# Building a nanobody interface on a tryptophan-centred, acidic copper-protein surface

The difficulty with this site is that it asks for two kinds of chemistry at once. The target is a blue (type 1) copper domain-containing protein from Salarchaeum; proteins of this family typically shuttle electrons. The surface in question has a large exposed aromatic residue, W90, in a loop crowded with acids: E88, E89 and E91. Next to it is a flat glycine stretch, G69 and G70. Further out are greasy residues (V74, P75, I110, V112, P113, L117) interrupted by D76 and E115. A binder has to cover the oily parts without burying uncompensated charge.

Target sequence: MDRRQFLRTAGVGSVAALAGCAGGTNVTVTSLPPETVLVKVAPDGGYKFSPDTLTIEAGTTVIWKWFDGGHNVVPDGIPAESDWKGHEEWEGPGFEHQHTFTVPGDYHYICVPHENLGMVGDITVVEE

The binder is a nanobody, numbered sequentially along the chain shown, not by an antibody scheme.

Starting nanobody: QVQLVESGGGLVQAGGSLRLSCAASGYTFSIYAMGWYRQAPGKERELVAGIDVGDGRTYYADSVKGRFTISRDNAKNTVYLQMNSLKPEDTAVYYCAAFTTGNSRHPYWGQGTQVTVSS

Structure prediction before any mutation:
Amino acid sequence: MDRRQFLRTAGVGSVAALAGCAGGTNVTVTSLPPETVLVKVAPDGGYKFSPDTLTIEAGTTVIWKWFDGGHNVVPDGIPAESDWKGHEEWEGPGFEHQHTFTVPGDYHYICVPHENLGMVGDITVVEE
Amino acid sequence: QVQLVESGGGLVQAGGSLRLSCAASGYTFSIYAMGWYRQAPGKERELVAGIDVGDGRTYYADSVKGRFTISRDNAKNTVYLQMNSLKPEDTAVYYCAAFTTGNSRHPYWGQGTQVTVSS
């Protein structure tokens, strides 16, 4: 249940690939919803989120996908009305966390164990 | 609250070994990860090794990979850092840290234990 379902906000399993548009799918091949953005966690083993800075419209879903282990995504300065909790447990390659951002404002987040090495991210959510 | 007590630091010659221990007490049920950090003079504190309490997955800084091993005794809420093949560059104050659910930005820290590696 916690791996791959097909619901976008519920974090569901699609497992293998996405399909549809040039790279979207429901479980394996369907299209991604509009307004979806990927952030890679530790691509190539680096202590970084990629991209580490985003500007998105309210209603956009961000998917963090882990490429290496020992990392988390923890909010550290977000709008008071936001319900984003991040994902505080340390995870490894293949894990995904997602959130649909509906509250405009500035969001700062970190990887707690690697913040001192610059593993931080910023998202600006603007009104549609 | 969580209290952390480190032990096992000291002076050792290059190539030697030390084993650090960190015993956790208090509200330990909420700890989801523990780690060892170190801080040499003039440097920022860095994570050296970490262990996830749930699945036992371990993580190491590249500078210690293959030489240091973190392990945990669940029954005693104690983590260990076995440090082999020590180098002068490993000289630092070593701190134990515990991360608790819902409070990851404010880990609990031990007081630190000095490790000095002489050439």
């Amino acid at each position: 249940m916690d791996r791959r379902q097909f619901l976008r906000t519920a974090g569901v399993g699609s497992v293998a690939a996405l399909a549809g548009c040039a790279g979207g799918t429901n479980v394996t091949v369907t299209s991604l919803p509009p307004e979806t953005v990927l952030v890679k966690v530790a691509p190539d083993g680096g202590y970084k989120f990629s991209p580490d800075t985003l500007t998105i419209e309210a209603g956009t879903t961000v998917i963090w996908k882990w490429f290496d282990g020992g990392h988390n995504v923890v909010p550290d300065g977000i709008p008071a009305e936001s319900d984003w909790k991040g994902h505080e447990e340390w995870e490894g390659p293949g894990f995904e966390h997602q959130h649909t951002f509906t509250v405009p404002g500035d969001y700062h987040y970190i990887c707690v164990p690697h913040e001192n090495l610059g593993m931080v991210g910023d998202i600006t959510v603007v009104e549609e | 609250q969580v209290q952390l007590v480190e032990s096992g630091g000291g002076l050792v010659q290059a190539g030697g070994s030390l084993r650090l221990s960190c015993a956790a007490s208090g509200y330990t049920f909420s700890i989801y990860a523990m780690g060892w950090y170190r801080q040499a003079p003039g440097k920022e504190r860095e994570l050296v090794a970490g262990i996830d309490v749930g699945d036992g997955r371990t993580y190491y800084a590249d500078s210690v990979k293959g030489r240091f091993t973190i392990s945990r005794d669940n029954a005693k809420n104690t983590v260990y850092l076995q440090m082999n093949s020590l180098k002068p560059e490993d000289t630092a104050v070593y701190y134990c840290a515990a991360f608790t659910t819902g409070n990851s930005r404010h880990p609990y820290w031990g007081q630190g234990t000095q490790v000095t590696v002489s050439s």

Both the structures and the effects on binding described here are a prediction model's plausible estimates; nothing was measured. Each variant carried one edit and was compared with the template, meaning the best design up to that point. An edit stayed in the template only if it was predicted to improve on it.

## First edits in CDR3 and CDR1

The first variant was S104N, in CDR3. The model could not place the starting nanobody on the target with any confidence, so S104 had no contacts that could be trusted. With the template as the baseline, S104N was predicted to lower affinity for the target. N104 had no reliable placement either, so the contacts give no reason for the drop. S104 stayed.

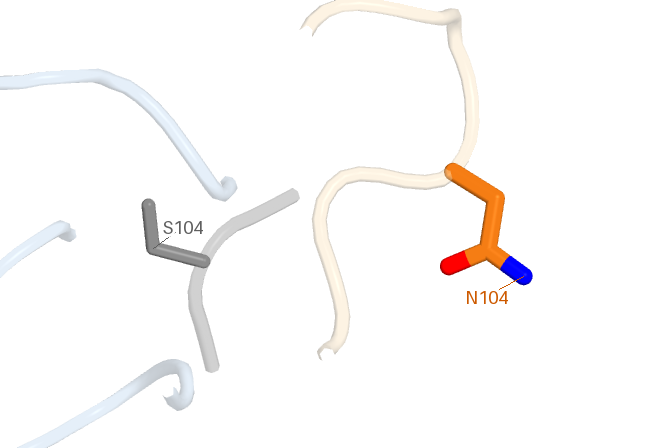
Close-up of S104N, with the old side chain in gray, the new one in orange and the old binder laid onto the new pose; no target residue is close enough to be drawn. Here and below, any dashes link polar atoms that lie close in one sampled model; the text counts only contacts that most of the models share.

Next came Y32N, in CDR1, which swapped an aromatic ring for a small polar amide. Y32 had no dependable contacts at this stage. Within the binder, the Y32N change was predicted to decrease its affinity for the target. The new complex was still not placed with confidence, so any role for the lost ring is a guess. Y32 was kept.

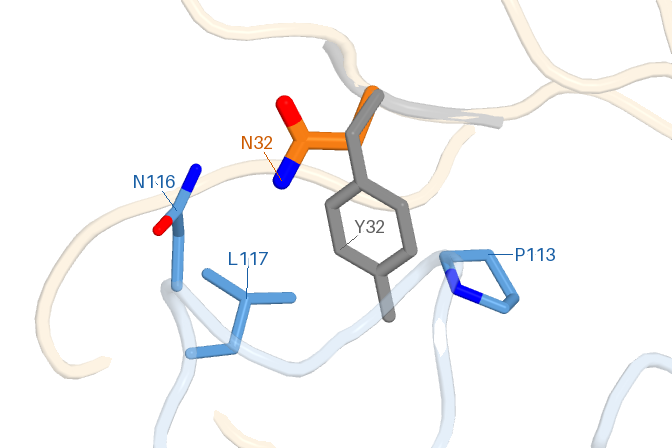
Close-up of Y32N, with the old binder laid onto the new pose and target residues P113, N116 and L117 drawn.

The same position was then given a bigger aromatic, Y32W, again starting from a tyrosine with no trustworthy contacts. Upon Y32W, the complex with the target was predicted to form less readily. W32 did not settle into a reliable pose. An aromatic ring alone was evidently not enough here, though the contacts don't say why. The template was unchanged.

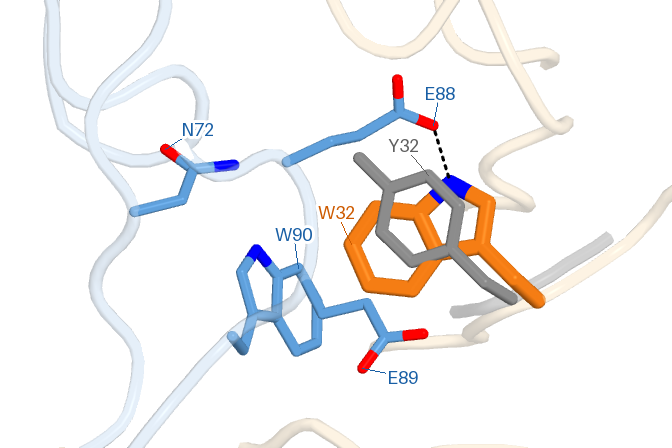
Close-up of Y32W, with target residues N72, E88, E89 and W90 drawn.

Back in CDR3, S104R put a long, positively charged side chain where the small serine had been, still without a confident contact to replace. With the template as the baseline, S104R was predicted to lower affinity for the target. The idea of a positive charge near so many acids is attractive on paper, but no dependable contact appeared for R104, and the result is unexplained. S104 stayed again.

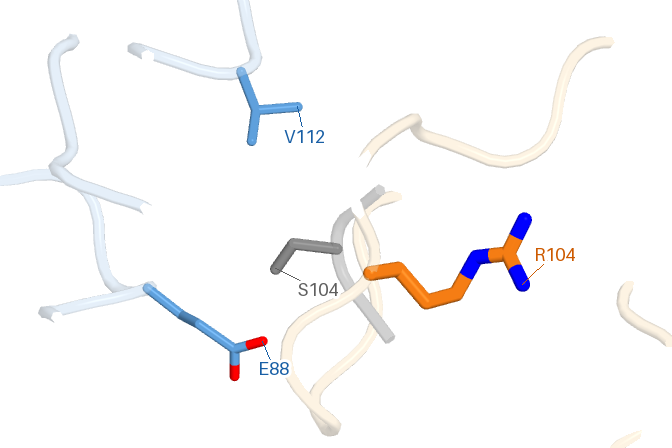
Close-up of S104R, with target residues E88 and V112 drawn.

Three residues earlier in the same loop, T101H replaced a small polar residue with an imidazole. T101 had no reliable contact either. Within the binder, the T101H change was predicted to increase its affinity for the target. H101 was modelled hydrogen bonding to E88 and lying against both E88 and E89. A plausible reason is that histidine offers both polarity and surface to an acidic patch. T101H joined the template.

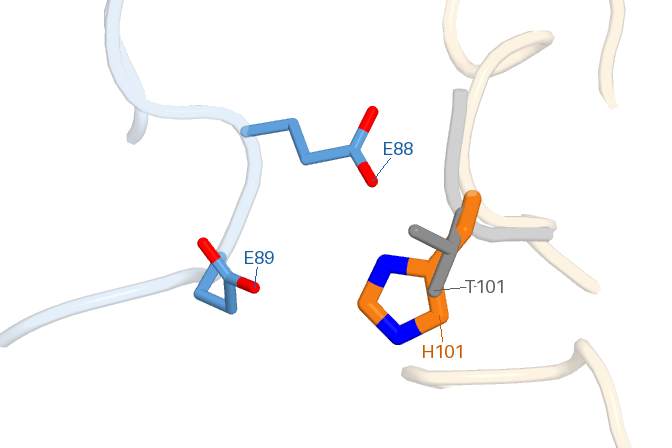
Close-up of T101H, with target residues E88 and E89 drawn.

## CDR2 residue 59 and the glycine stretch

With H101 in place, the next variant was Y59W, in CDR2. Y59 already lay against the target's G69, G70 and W90. Upon Y59W, the complex with the target was predicted to form far more readily. W59 kept all three contacts and extended to E91 and G92. The likely reason is size: a wider aromatic surface covers more of a flat, glycine-rich area. Y59W was carried forward.

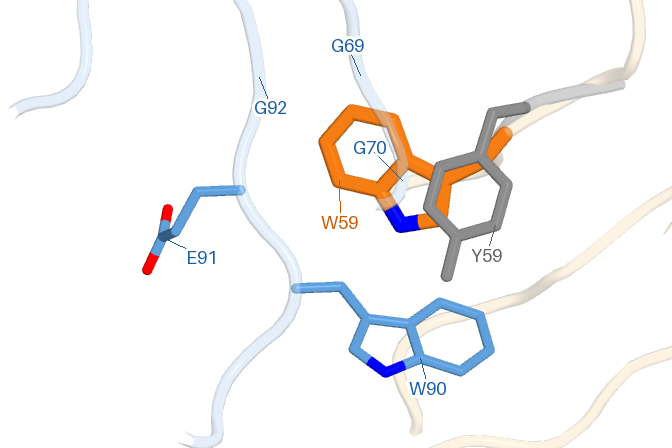
Close-up of Y59W, with target residues G69, G70, W90, E91 and G92 drawn.

The same position was then cut back hard with W59S, setting a tiny polar residue in place of the ring that spanned G69, G70, W90, E91 and G92. With the template as the baseline, W59S was predicted to lower affinity for the target by a large margin. The confident pose vanished altogether. Serine has too little surface to replace that coverage, which probably accounts for the loss. W59 stayed.

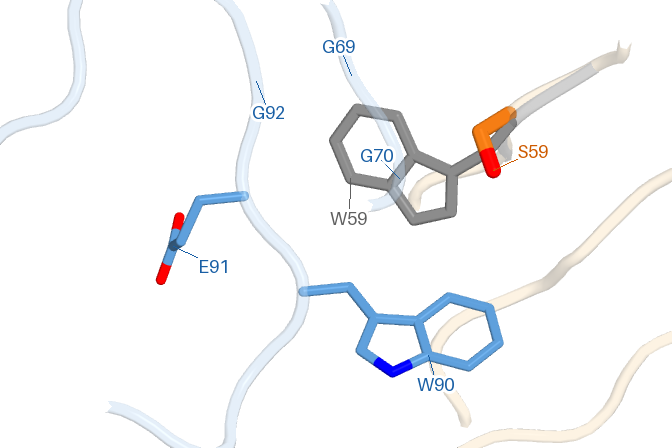
Close-up of W59S, with the variant laid onto the earlier design's pose and target residues G69, G70, W90, E91 and G92 drawn.

## The far end of CDR3 and the floor of CDR2

R105I traded a charged CDR3 residue for a greasy one. R105 formed salt bridges with the target's D76 and E115 and also rested on D76 and I110, so this edit gave up two charge pairs. Within the binder, the R105I change was predicted to increase its affinity for the target. I105 sat against V74 and D76. Elsewhere, F99 gained contact with P113 and H106 a hydrogen bond to E115, while the G102 backbone lost one to E88. A compact hydrophobic side chain may simply suit the oily part of this patch better, enough to outweigh the lost salt bridges. R105I entered the template.

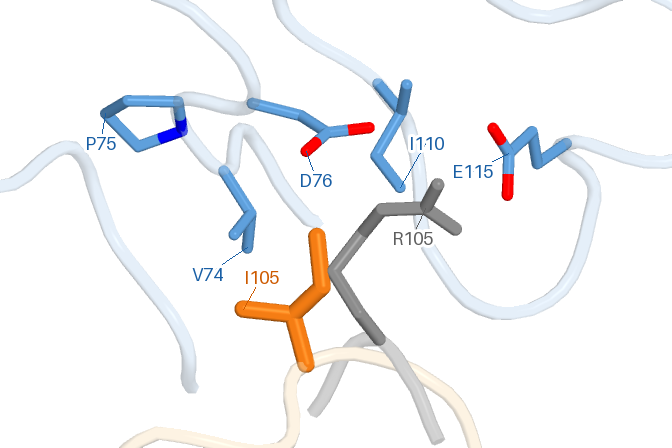
Close-up of R105I, with target residues V74, P75, D76, I110 and E115 drawn.

G50A added a single methyl group in CDR2, at a glycine that only grazed W90. Upon G50A, the complex with the target was predicted to form far less readily. Oddly, A50 made more contact with W90, not less. The contacts therefore don't explain the result; crowding by the extra methyl is one possibility. G50 stayed.

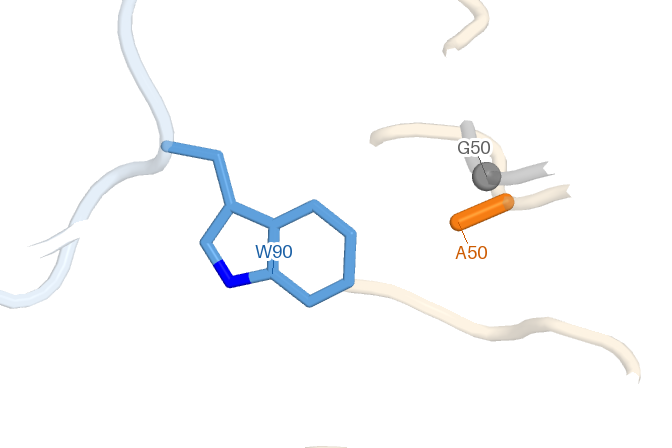
Close-up of G50A, with target residue W90 drawn.

I105W tested a much larger hydrophobic residue where I105 contacted V74 and D76. With the template as the baseline, I105W was predicted to lower affinity for the target by a large margin. W105 reached V74, P75, D76, I110, V112 and E115, but touched each only lightly. The G102 backbone regained its hydrogen bond to E88, while H106 lost the one to E115. The bulky ring was probably too large to settle closely here. I105 was retained.

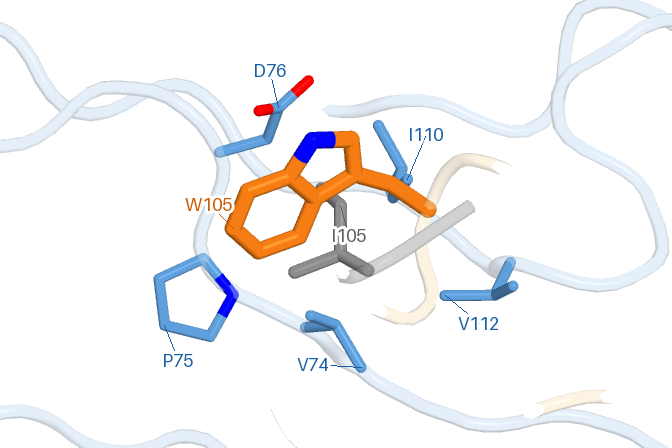
Close-up of I105W, with target residues V74, P75, D76, I110 and V112 drawn.

W59F revisited CDR2 with a smaller aromatic in place of the tryptophan lying across G69, G70, W90, E91 and G92. Within the binder, the W59F change was predicted to decrease its affinity for the target strongly. The pose shifted, and F59 kept only W90. The smaller ring probably covers too little, although the shift makes a residue-by-residue comparison less certain. W59 stayed.

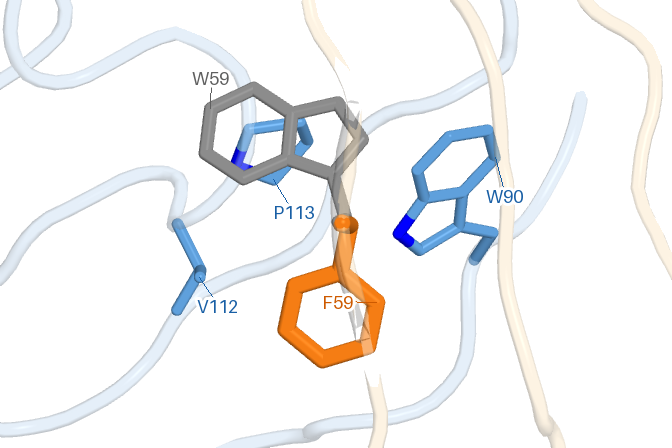
Close-up of W59F, with the old binder laid onto the new pose and target residues W90, V112 and P113 drawn.

T100H placed a histidine directly beside H101, at a threonine that made only slight contact with E88. Upon T100H, the complex with the target was predicted to form far less readily. No reliable pose remained, so there are no contacts to explain it. What helped at 101 did not carry over to its neighbor. T100 was kept.

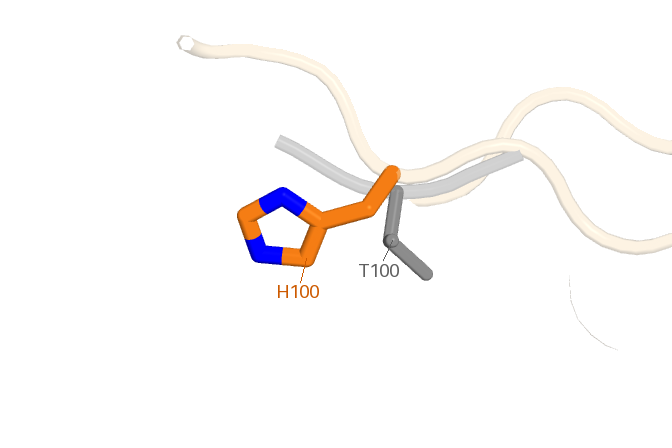
Close-up of T100H, with the variant laid onto the earlier design's pose; no target residue is close enough to be drawn.

## CDR2 and CDR1 around W90

D52N, in CDR2, replaced an acid with its neutral amide, a change of almost no size. D52 had no steady contact with the target. With the template as the baseline, D52N was predicted to raise affinity for the target. The N52 side chain hydrogen bonded to E89 and to the backbone of W90, and Y32 now lay against W90. On the debit side, H106 lost its bond to E115, and D55 sat near E89, like charge facing like. Removing a negative charge beside acidic E89 is the likeliest benefit. D52N was carried forward.

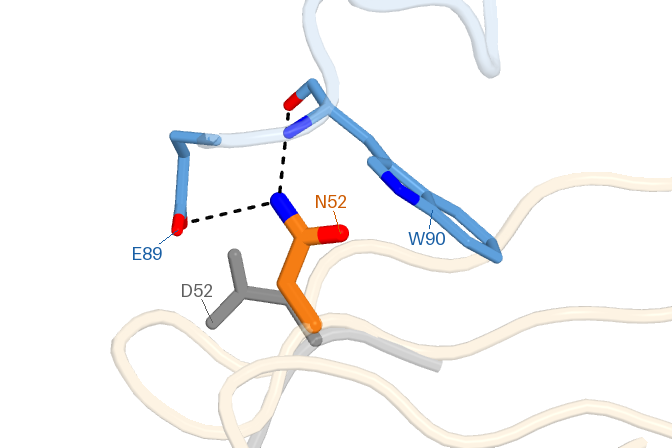
Close-up of D52N, with target residues E89 and W90 drawn.

A33F put a large aromatic in CDR1 where the small A33 rested against W90. Within the binder, the A33F change was predicted to decrease its affinity for the target strongly. The confident pose was lost. There is probably no room for a ring this size so close to W90. A33 stayed.

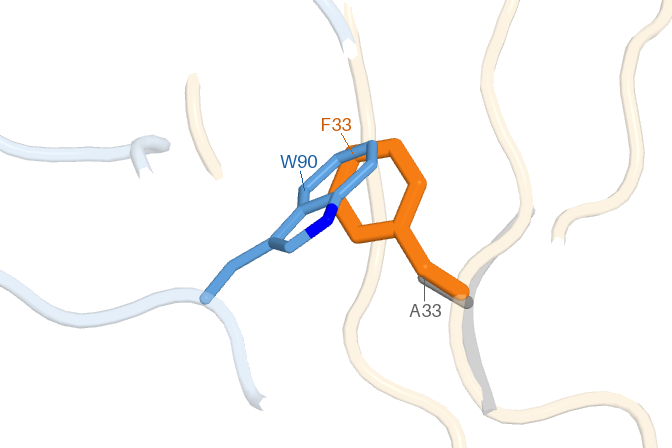
Close-up of A33F, with the variant laid onto the earlier design's pose and target residue W90 drawn.

Y32Q returned to CDR1, where Y32 now had dependable contacts with E88 and W90. Upon Y32Q, the complex with the target was predicted to form far less readily. The Q32 side chain did hydrogen bond to the backbone of E88, L47 gained contact with H114, and the G102 backbone bonded to E88. These gains apparently did not make up for losing the tyrosine ring against W90. Y32 was kept.

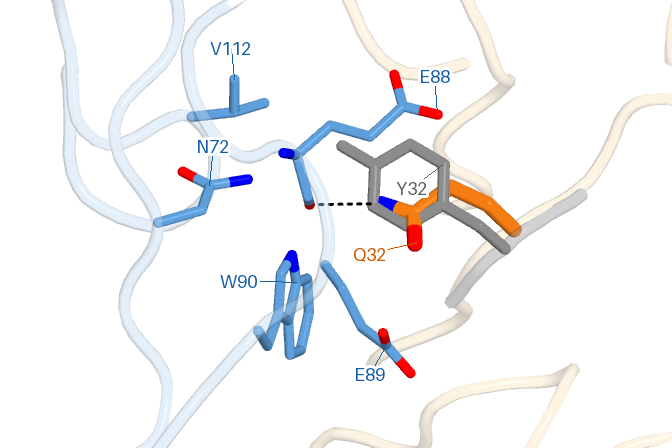
Close-up of Y32Q, with target residues N72, E88, E89, W90 and V112 drawn.

N52W exchanged the small amide, with its hydrogen bonds to E89 and the W90 backbone, for a bulky aromatic. With the template as the baseline, N52W was predicted to lower affinity for the target by a large margin. No confident pose survived. Tryptophan cannot reproduce the amide's paired bonds, and its bulk may also be a problem. N52 stayed.

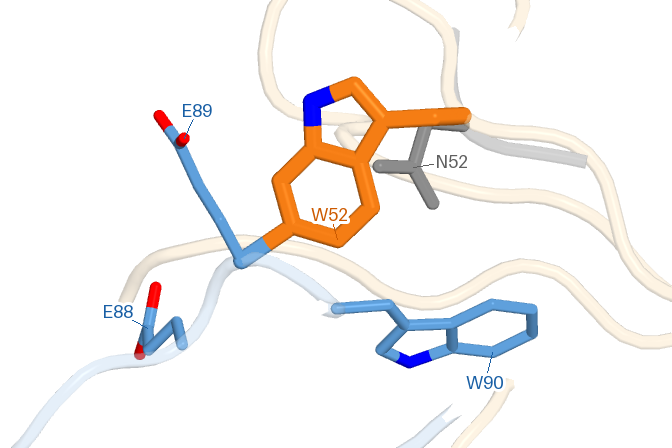
Close-up of N52W, with target residues E88, E89 and W90 drawn.

Y32E set an acid where the tyrosine lay against E88 and W90. Within the binder, the Y32E change was predicted to decrease its affinity for the target strongly. The pose again became unreliable. A negative charge facing E88 is a likely cause, along with the loss of the ring. The template was left as it stood.

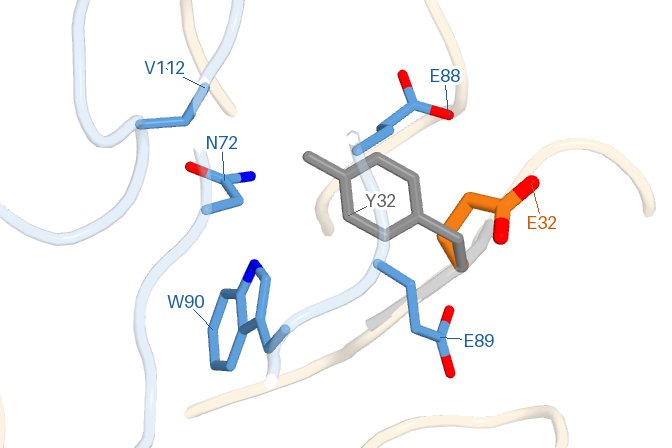
Close-up of Y32E, with the variant laid onto the earlier design's pose and target residues N72, E88, E89, W90 and V112 drawn.

The best design overall therefore carries T101H, Y59W, R105I and D52N. It is predicted to bind far better than the starting nanobody, through an interface the model places with confidence.

Final nanobody: QVQLVESGGGLVQAGGSLRLSCAASGYTFSIYAMGWYRQAPGKERELVAGINVGDGRTWYADSVKGRFTISRDNAKNTVYLQMNSLKPEDTAVYYCAAFTHGNSIHPYWGQGTQVTVSS

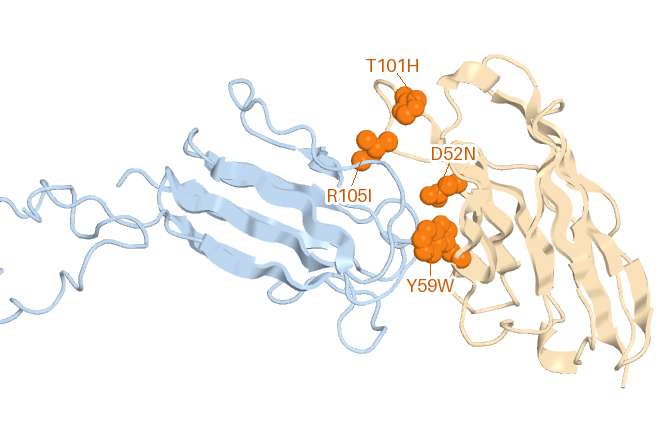
The whole final complex, with the target in pale blue, the binder in pale orange and the side chains that differ from the start as orange spheres.

## What this target wants from a binder

The predictions favor building around W90. In the final model, binder residues Y32, A33, L47, W59 and F99 all touch it, while N52 and R57 hydrogen bond to its backbone.

Position 59 wants the broadest aromatic: tryptophan was favored over tyrosine, phenylalanine and serine. Position 32 wants tyrosine specifically. Asparagine, glutamine, glutamate and even tryptophan were all predicted to be worse, though asparagine and tryptophan were tried before there was a reliable pose.

Against the acids, the predictions favor neutral or positively charged partners that make definite contacts. N52 bonds to E89, H101 to E88, and R57 forms a salt bridge with E91. Positive charge is no cure-all, however: isoleucine was favored over arginine at 105, and arginine did not help at 104. D55 still sits close to E89 and was never varied, so it remains an open question.

Position 105 wants a compact hydrophobic residue, which rests on D76 and I110 in the final model; tryptophan was too much there. Small residues were also favored at 33, 50, 100 and 104, although the contacts explain little at the last three.

What to avoid, then, is added bulk close to W90 at positions 33 and 52, new negative charge near E88 and E89, and shrinking the ring at 59.